# A nanobody on the surface of ClpS

The starting design was a 121-residue nanobody modelled against ClpS, an adaptor of the ATP-dependent Clp protease, from Saprospiraceae. Its CDR2 lay along a target helix, and its CDR3 reached in between that helix and a neighbouring loop.

Target sequence: MSTFSFSSYESEEVLLDETTTIDQQELIVYNDDHNTFEWVINCFVDVLRHTQEQAEQLSYMIHFTGKASVKIGSYIMLKPFKEALTDKGLSVVIS

Starting nanobody: QVQLVESGGGLVQAGGSLRLSCAASGYTSSIKAMGWFRQAPGKEREGVAAMIFSINVALYADSVKGRFTISRDKGKNTVYLQMDSLKPEDTATYYCAAATGPSYNRGVDQWGQGTQVTVSS

Structure prediction before any mutation:
Amino acid sequence: MSTFSFSSYESEEVLLDETTTIDQQELIVYNDDHNTFEWVINCFVDVLRHTQEQAEQLSYMIHFTGKASVKIGSYIMLKPFKEALTDKGLSVVIS
Amino acid sequence: QVQLVESGGGLVQAGGSLRLSCAASGYTSSIKAMGWFRQAPGKEREGVAAMIFSINVALYADSVKGRFTISRDKGKNTVYLQMDSLKPEDTATYYCAAATGPSYNRGVDQWGQGTQVTVSS
């Protein structure tokens, strides 16, 4: 998810008053007390295929704000990502 | 070890502006990011804005986006929070924090003592 909606992704309804993306969910990662920044960043790069810079941005956002959406999609699409990140020790939910 | 000193808080009327400063001293080469948190009475401490030094990116909470601007003084270990269009709900104690890594746990960041911002209607 565009964690900042400051610049890169407009939150316009995408002109879809219709239900094209109505069941889009968010893969949300929470801050925790046992991982390192390097580990979390590597998890985002390896599992979510984020760039190094995106992973750094998201990891620091989670650090400072407590959580961030790191991917958007259907539950079926997100579930393997949630499971992979959870297996790597991150605190992850789909909502 | 890093020491952080906030300044610039005060009383201001709604719609007004304040500029907070956070000066870092000590082992400042260890700092990876600096940011601002706030805590209002009866609420949990929440992140407001942060500057990631390695990629020179500013982060903002949705509640302050478009109204607050974080900046960094070149050549000094000082960050500023320009707060415009202030609202009564921005009333809080504002804390500067520095992430020195490697721990992802925000509870181990270096923190300042806080500066009070009060916005009256």

Residues are numbered sequentially along each chain, without an antibody numbering scheme. All structures and binding changes here were computed, and none was measured at the bench.

In CDR2, Ile52, Ser54, Ile55, Val57 and Leu59 covered the target's helix from Glu53 to Met61. The target's Tyr60 and Phe64 met the binder's Ala33, with binder Lys32 beside the tyrosine and binder Phe37 and Ala50 against the phenylalanine. In CDR3, Pro102, Tyr104 and Asn105 faced the target's Asn31 to Val40 stretch, while Arg106 and Asp109 flanked the target's His63.

A script chose the mutations, making each on the best design so far, called the incumbent here.

## Along the target's helix

For A99K, the prediction was looser binding than the starting design's. The binder's Ala99, near the start of CDR3, had only grazed the target's Tyr60, His63 and Phe64, and the lysine variant could not be placed reliably. A long, charged side chain was probably hard to accommodate among those rings. Ala99 stayed.

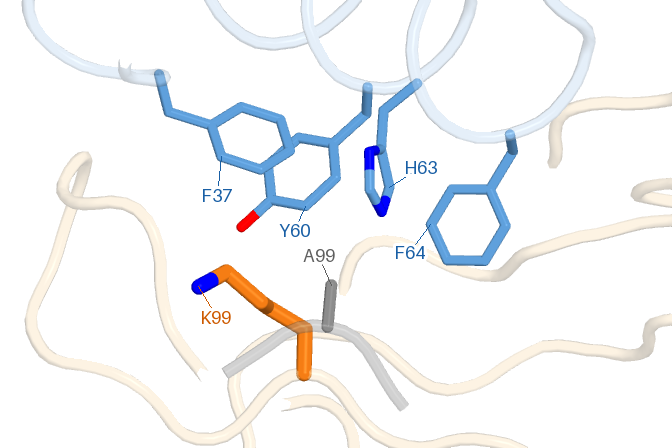
A99K beside the target's Phe37, Tyr60, His63 and Phe64, with the old side chain in gray, the new one in orange and target residues in blue. Each close-up shows one of several predicted models, with close polar atoms joined by dashes; the text counts only contacts that most of the models share.

What S54H did, basically, was leave predicted binding as it was. Histidine made a hydrogen bond to the target's Glu56, just as this CDR2 serine had, so either polar side chain seemed able to serve the carboxylate. Elsewhere, the binder's Ala99 settled against the target's His63, while binder Ile55 lost its packing with Glu53 and Gln57. The serine was kept.

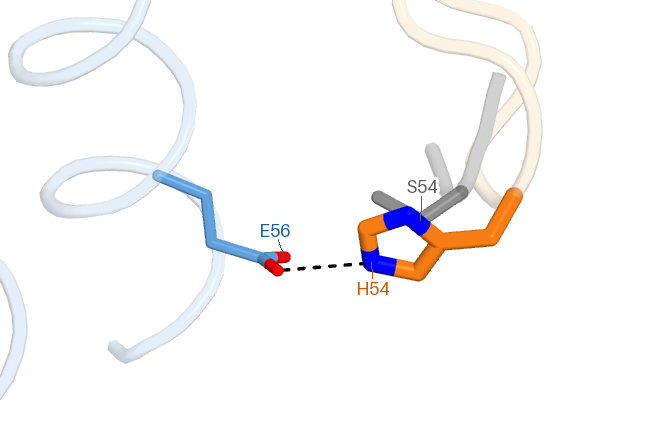
S54H and the target's Glu56.

## The CDR3 tip and the CDR2 flank

Relative to the incumbent, N105D greatly reduced predicted binding and was discarded. The binder's Asn105 had rested against Asp33 in the target's loop. No dependable pose emerged for the variant, but the chemistry suggests a cause: a neutral amide became a negative charge next to the target's Asp32 and Asp33.

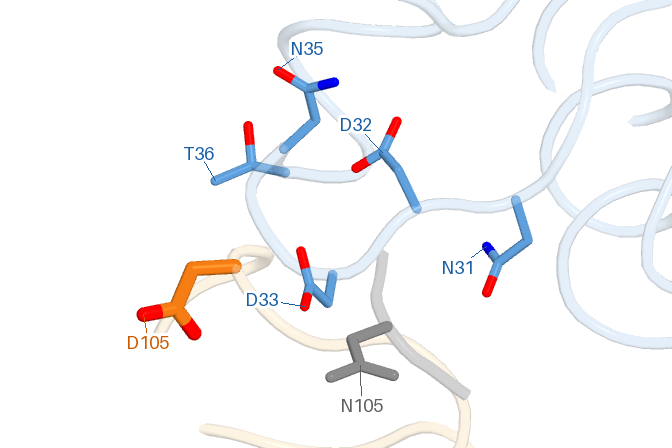
N105D laid onto the earlier design's pose, with the target's Asn31, Asp32, Asp33, Asn35 and Thr36.

With Y104H, the target was expected to be held more weakly. The binder's Tyr104 sat in a pocket lined by the target's Asn31, Asp32, Asn35, Thr36, Phe37, Val40, Ser59 and Ile62, and its backbone hydrogen-bonded to Asn31, Asn35 and His63. The histidine variant's placement was uncertain. Its smaller, more polar ring may have been a poor match for the pocket's hydrophobic side, and tyrosine stayed.

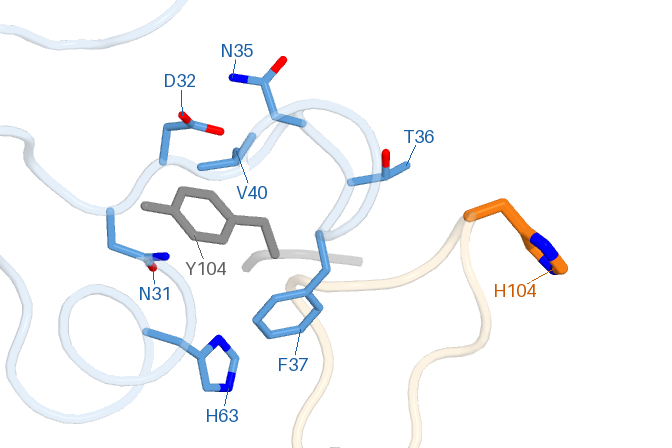
Y104H laid onto the earlier design's pose, near the target's Asn31, Asn35, Phe37, Val40 and His63.

As for L59Y, the model predicted a looser hold, so it was dropped. Leu59 in CDR2 had nestled against the target's Gln57, Tyr60 and Met61. With no trustworthy pose for the tyrosine, the cause is a guess, but a rigid, bulkier ring may not have fitted where leucine did.

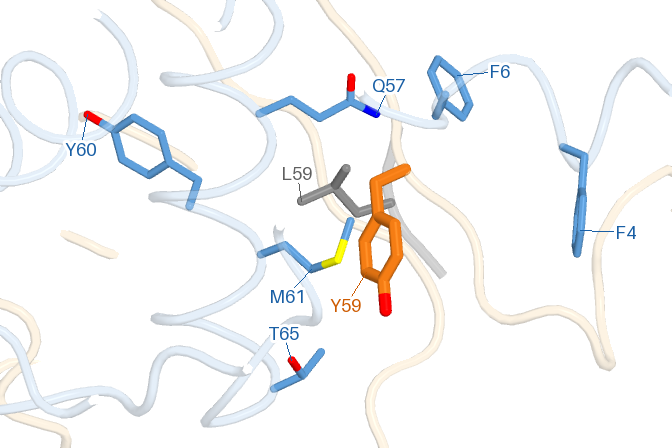
L59Y with the target's Phe4, Phe6, Gln57, Tyr60, Met61 and Thr65.

The effect of Y104P was a large fall in predicted binding, and it was rejected. The model found no convincing arrangement for this complex. Proline has no backbone NH to donate and restricts the shape of a loop, so it probably disturbed the hydrogen bonding that Tyr104 had made with the target. It also had little side chain to offer the pocket.

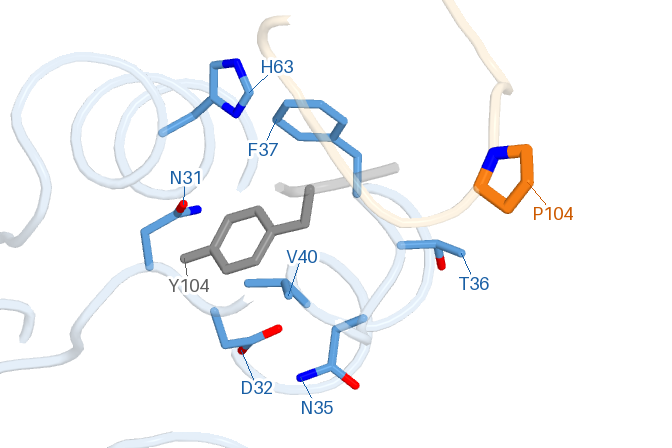
Y104P laid onto the earlier design's pose, near the target's Asn31, Asn35, Phe37, Val40 and His63.

Compared with the incumbent, N105W lowered predicted binding. Tryptophan replaced the small amide beside the target's Asp33, and the resulting pose was too uncertain to interpret. It added no charge, so bulk is the likelier problem here. Taken with the aspartate result, this suggested a preference for something small and neutral, and Asn105 remained.

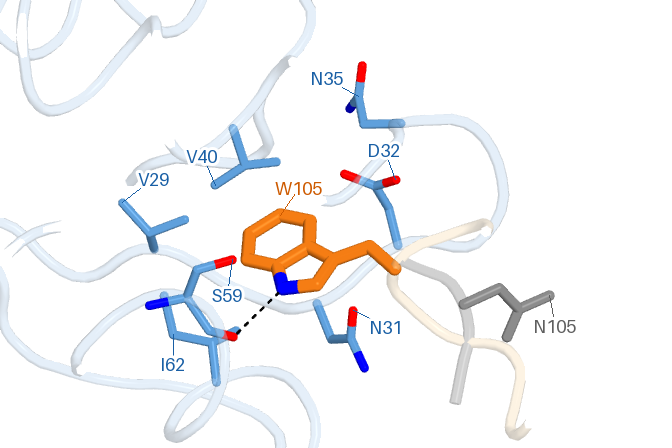
N105W with the target's Val29, Asn31, Asp32, Asn35, Val40, Ser59 and Ile62.

Had Y104N been adopted, the predicted grip on the target would have been weaker. It yielded no reliable pose. Asparagine could in principle make the same backbone hydrogen bonds as tyrosine, but its short, polar side chain probably could not replace the packing against the target's Phe37, Val40 and Ile62.

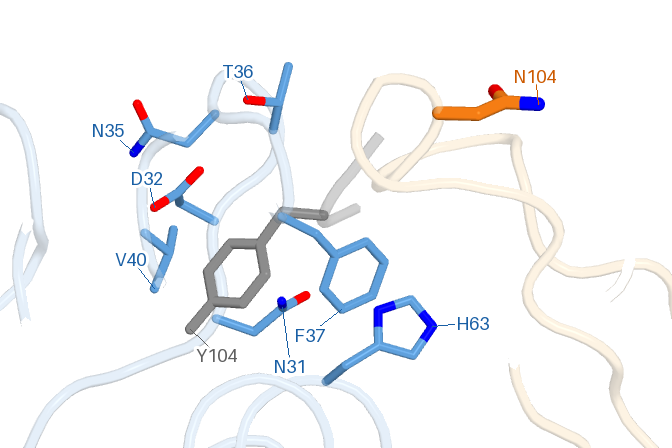
Y104N laid onto the earlier design's pose, near the target's Asn31, Asn35, Phe37, Val40 and His63.

In the case of I55T, predicted binding was about the same as the incumbent's. Ile55 in CDR2 had lain across the target's Glu53, Glu56 and Gln57, whereas the smaller threonine merely brushed Glu56. The binder's Lys32 also lost its packing against the target's Tyr60. These contacts apparently contributed little, but with nothing gained, isoleucine stayed.

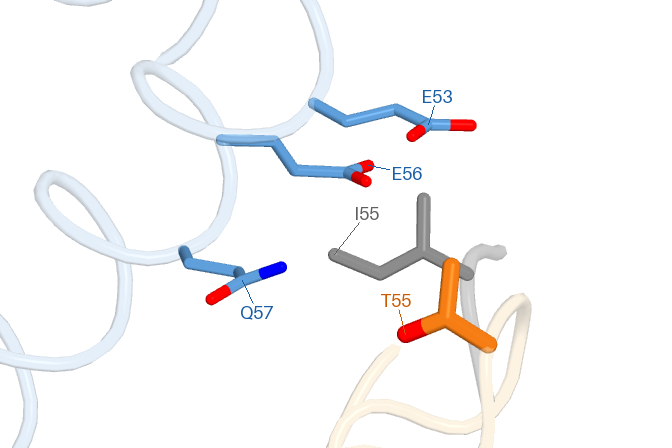
I55T with the target's Glu53, Glu56 and Gln57.

## The pocket and the end of the helix

What Y104M did was boost predicted binding, making this variant the new incumbent. Methionine kept the backbone hydrogen bonds to the target's Asn31, Asn35 and His63, along with the packing against Asn35, Thr36, Phe37, Val40, Ser59 and Ile62. It gave up the tyrosine's packing against Asn31 and Asp32 and added packing against His63. A flexible, nonpolar chain may have followed the pocket's shape better than a rigid ring.

The surroundings shifted too. The binder's Arg106 gained a hydrogen bond to the backbone of the target's His63, while packing was lost between binder Lys32 and target Tyr60, binder Ile55 and target Gln57, and binder Asp109 and target His63.

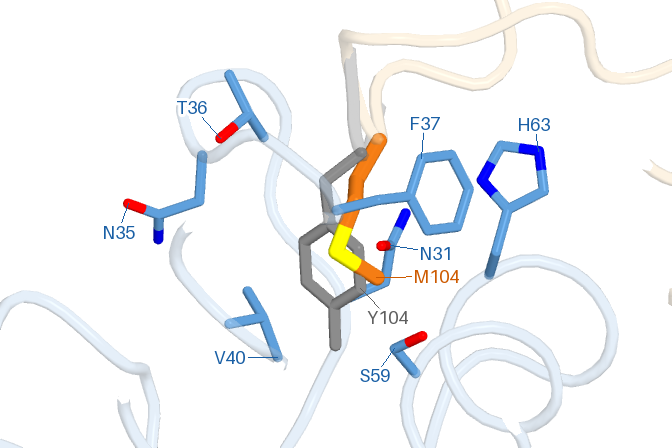
Y104M among the target's Asn31, Asn35, Thr36, Phe37, Val40, Ser59 and His63.

Measured against this new incumbent in the model, M104I sharply reduced predicted binding. It had no credible pose, and methionine was retained. Isoleucine is hydrophobic and similar in size, so those properties alone were evidently not enough. It is shorter and branches right beside the backbone, which may have crowded the pocket's entrance while leaving its depth unfilled.

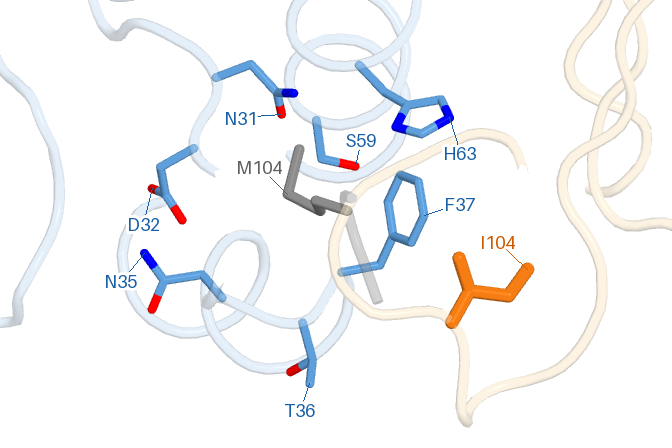
M104I laid onto the earlier design's pose, near the target's Asn31, Asn35, Phe37, Ser59 and His63.

With R106G in place, the target was predicted to be held more weakly. Arg106 in CDR3 had leaned on the target's His63 and hydrogen-bonded to the backbone of His63 and Phe64. Glycine kept only a glancing contact with His63, and the binder's Pro102 lost its packing against the target's Thr36. Arginine suits the free carbonyls at a helix end, and losing those bonds probably explains the drop. It stayed.

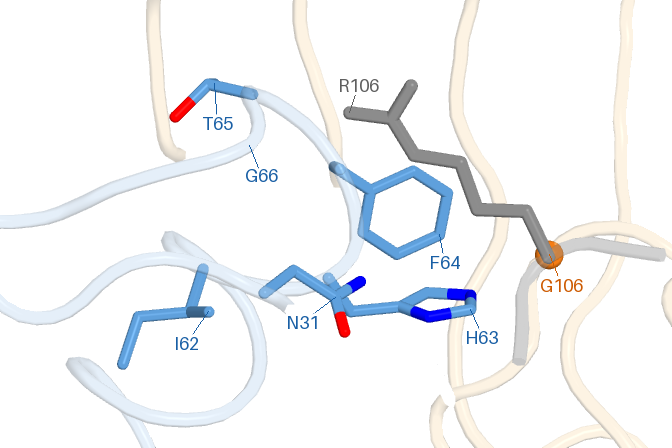
R106G with the target's Asn31 and the stretch from Ile62 to Gly66.

## Around Gln57 and the aromatic patch

For I52V, the prediction was tighter binding, and the variant became the incumbent, carrying Met104 with it. Ile52 in CDR2 had touched the target's Gln57 and Tyr60. Valine kept only Tyr60, while the binder's Ile55 regained its contact with Gln57. Trimming one carbon may have let the loop settle more comfortably on the helix, though this trade of contacts does not fully explain the gain.

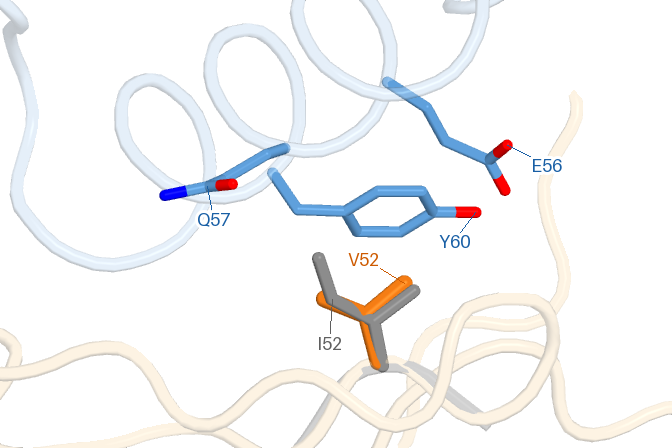
I52V with the target's Glu56, Gln57 and Tyr60.

The result of D109I was a steep loss of predicted binding. The binder's Asp109, late in CDR3, had hydrogen-bonded to the target's His63. Isoleucine still touched the histidine but had no polar group to offer it. That suggests the hydrogen bond mattered more than simple contact, and the aspartate was kept.

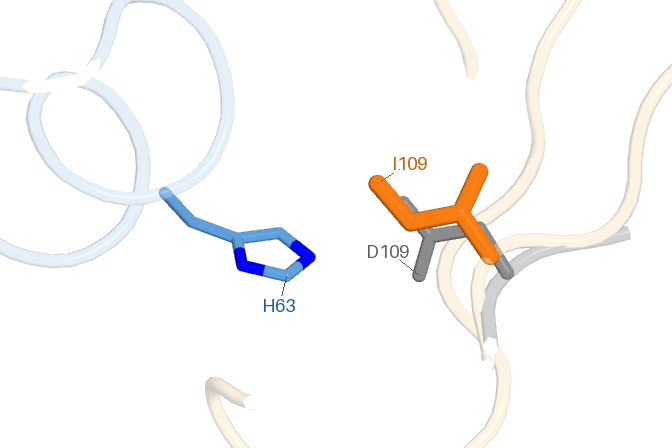
D109I and the target's His63, with the old binder laid onto the new pose.

Relative to the incumbent, K32D cut predicted binding heavily and was set aside. Lys32 in CDR1 by then only skimmed the target's Tyr60, and the variant could not be docked with any certainty, so the contacts do not explain the size of the loss. Reversing a charge near an acidic target might have caused it, as might a change in the shape of CDR1.

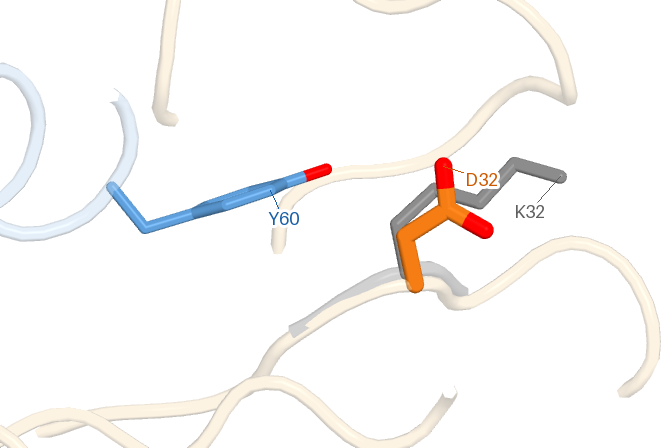
K32D laid onto the earlier design's pose, with the target's Tyr60.

With V57I, the target was expected to be held about equally tightly. The binder's Val57 in CDR2 rested on the target's Gln57, and isoleucine did the same. The extra carbon found no new partner, and valine stayed.

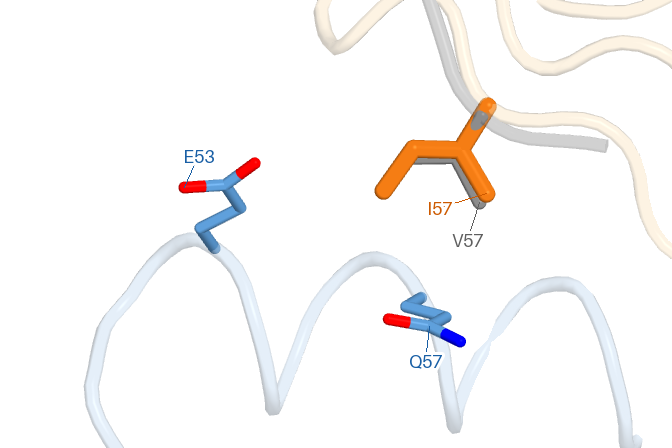
V57I with the target's Glu53 and Gln57.

As for A99V, it was predicted to bind more tightly and became the incumbent. The binder's Ala99 had by this stage settled against the target's Phe64. Valine kept that contact and also reached the target's Phe37 and Tyr60. A compact hydrophobic side chain probably filled spare room among these rings, where the longer, charged lysine had fared poorly.

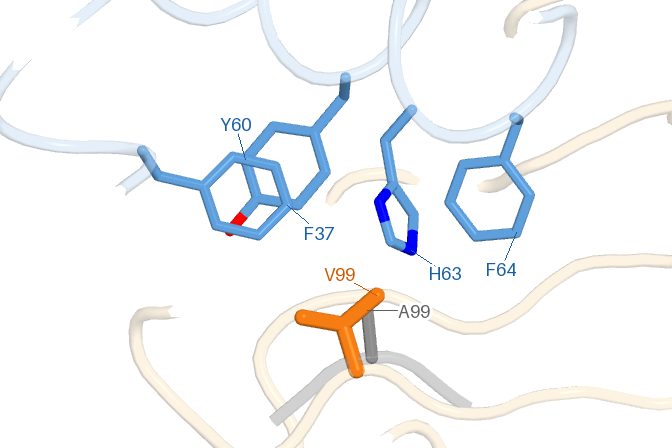
A99V with the target's Phe37, Tyr60, His63 and Phe64.

## The assembled interface

The best design combined I52V+A99V+Y104M. It was predicted to bind far better than the starting nanobody, and its interface was modelled with confidence.

Final nanobody: QVQLVESGGGLVQAGGSLRLSCAASGYTSSIKAMGWFRQAPGKEREGVAAMVFSINVALYADSVKGRFTISRDKGKNTVYLQMDSLKPEDTATYYCAAVTGPSMNRGVDQWGQGTQVTVSS

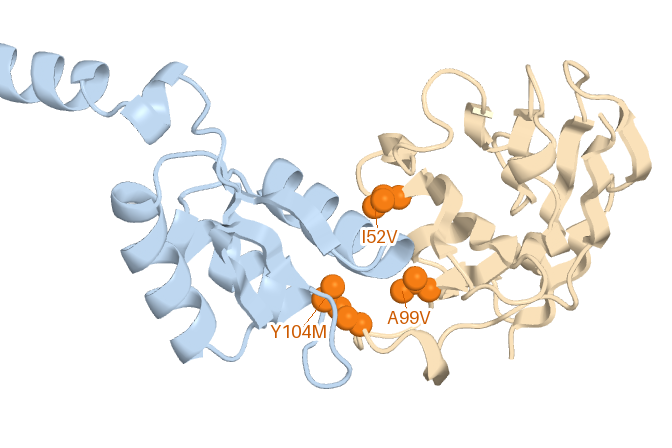
The final complex, with the target in pale blue, the binder in pale orange and the side chains that differ from the start as orange spheres.

The predictions favored a long, flexible, nonpolar side chain at binder position 104, reaching the target's Phe37, Val40 and Ile62 while its backbone bonded to Asn31, Asn35 and His63. Methionine did best and tyrosine next. Histidine and asparagine fell below tyrosine, and proline and isoleucine brought large losses.

Around the target's Tyr60 and Phe64, the models favored modest aliphatic side chains: valine at binder positions 52 and 99, and leucine rather than tyrosine at 59. At the end of the helix they favored polar partners, with binder Arg106 bonding to the target's backbone and Asp109 to His63. Binder positions 54, 55 and 57 tolerated the substitutions tried without gaining from them.

The predictions argued against lysine at binder position 99, aspartate at 32, and either negative charge or great bulk at 105, where a small, neutral asparagine sat beside the target's acidic loop.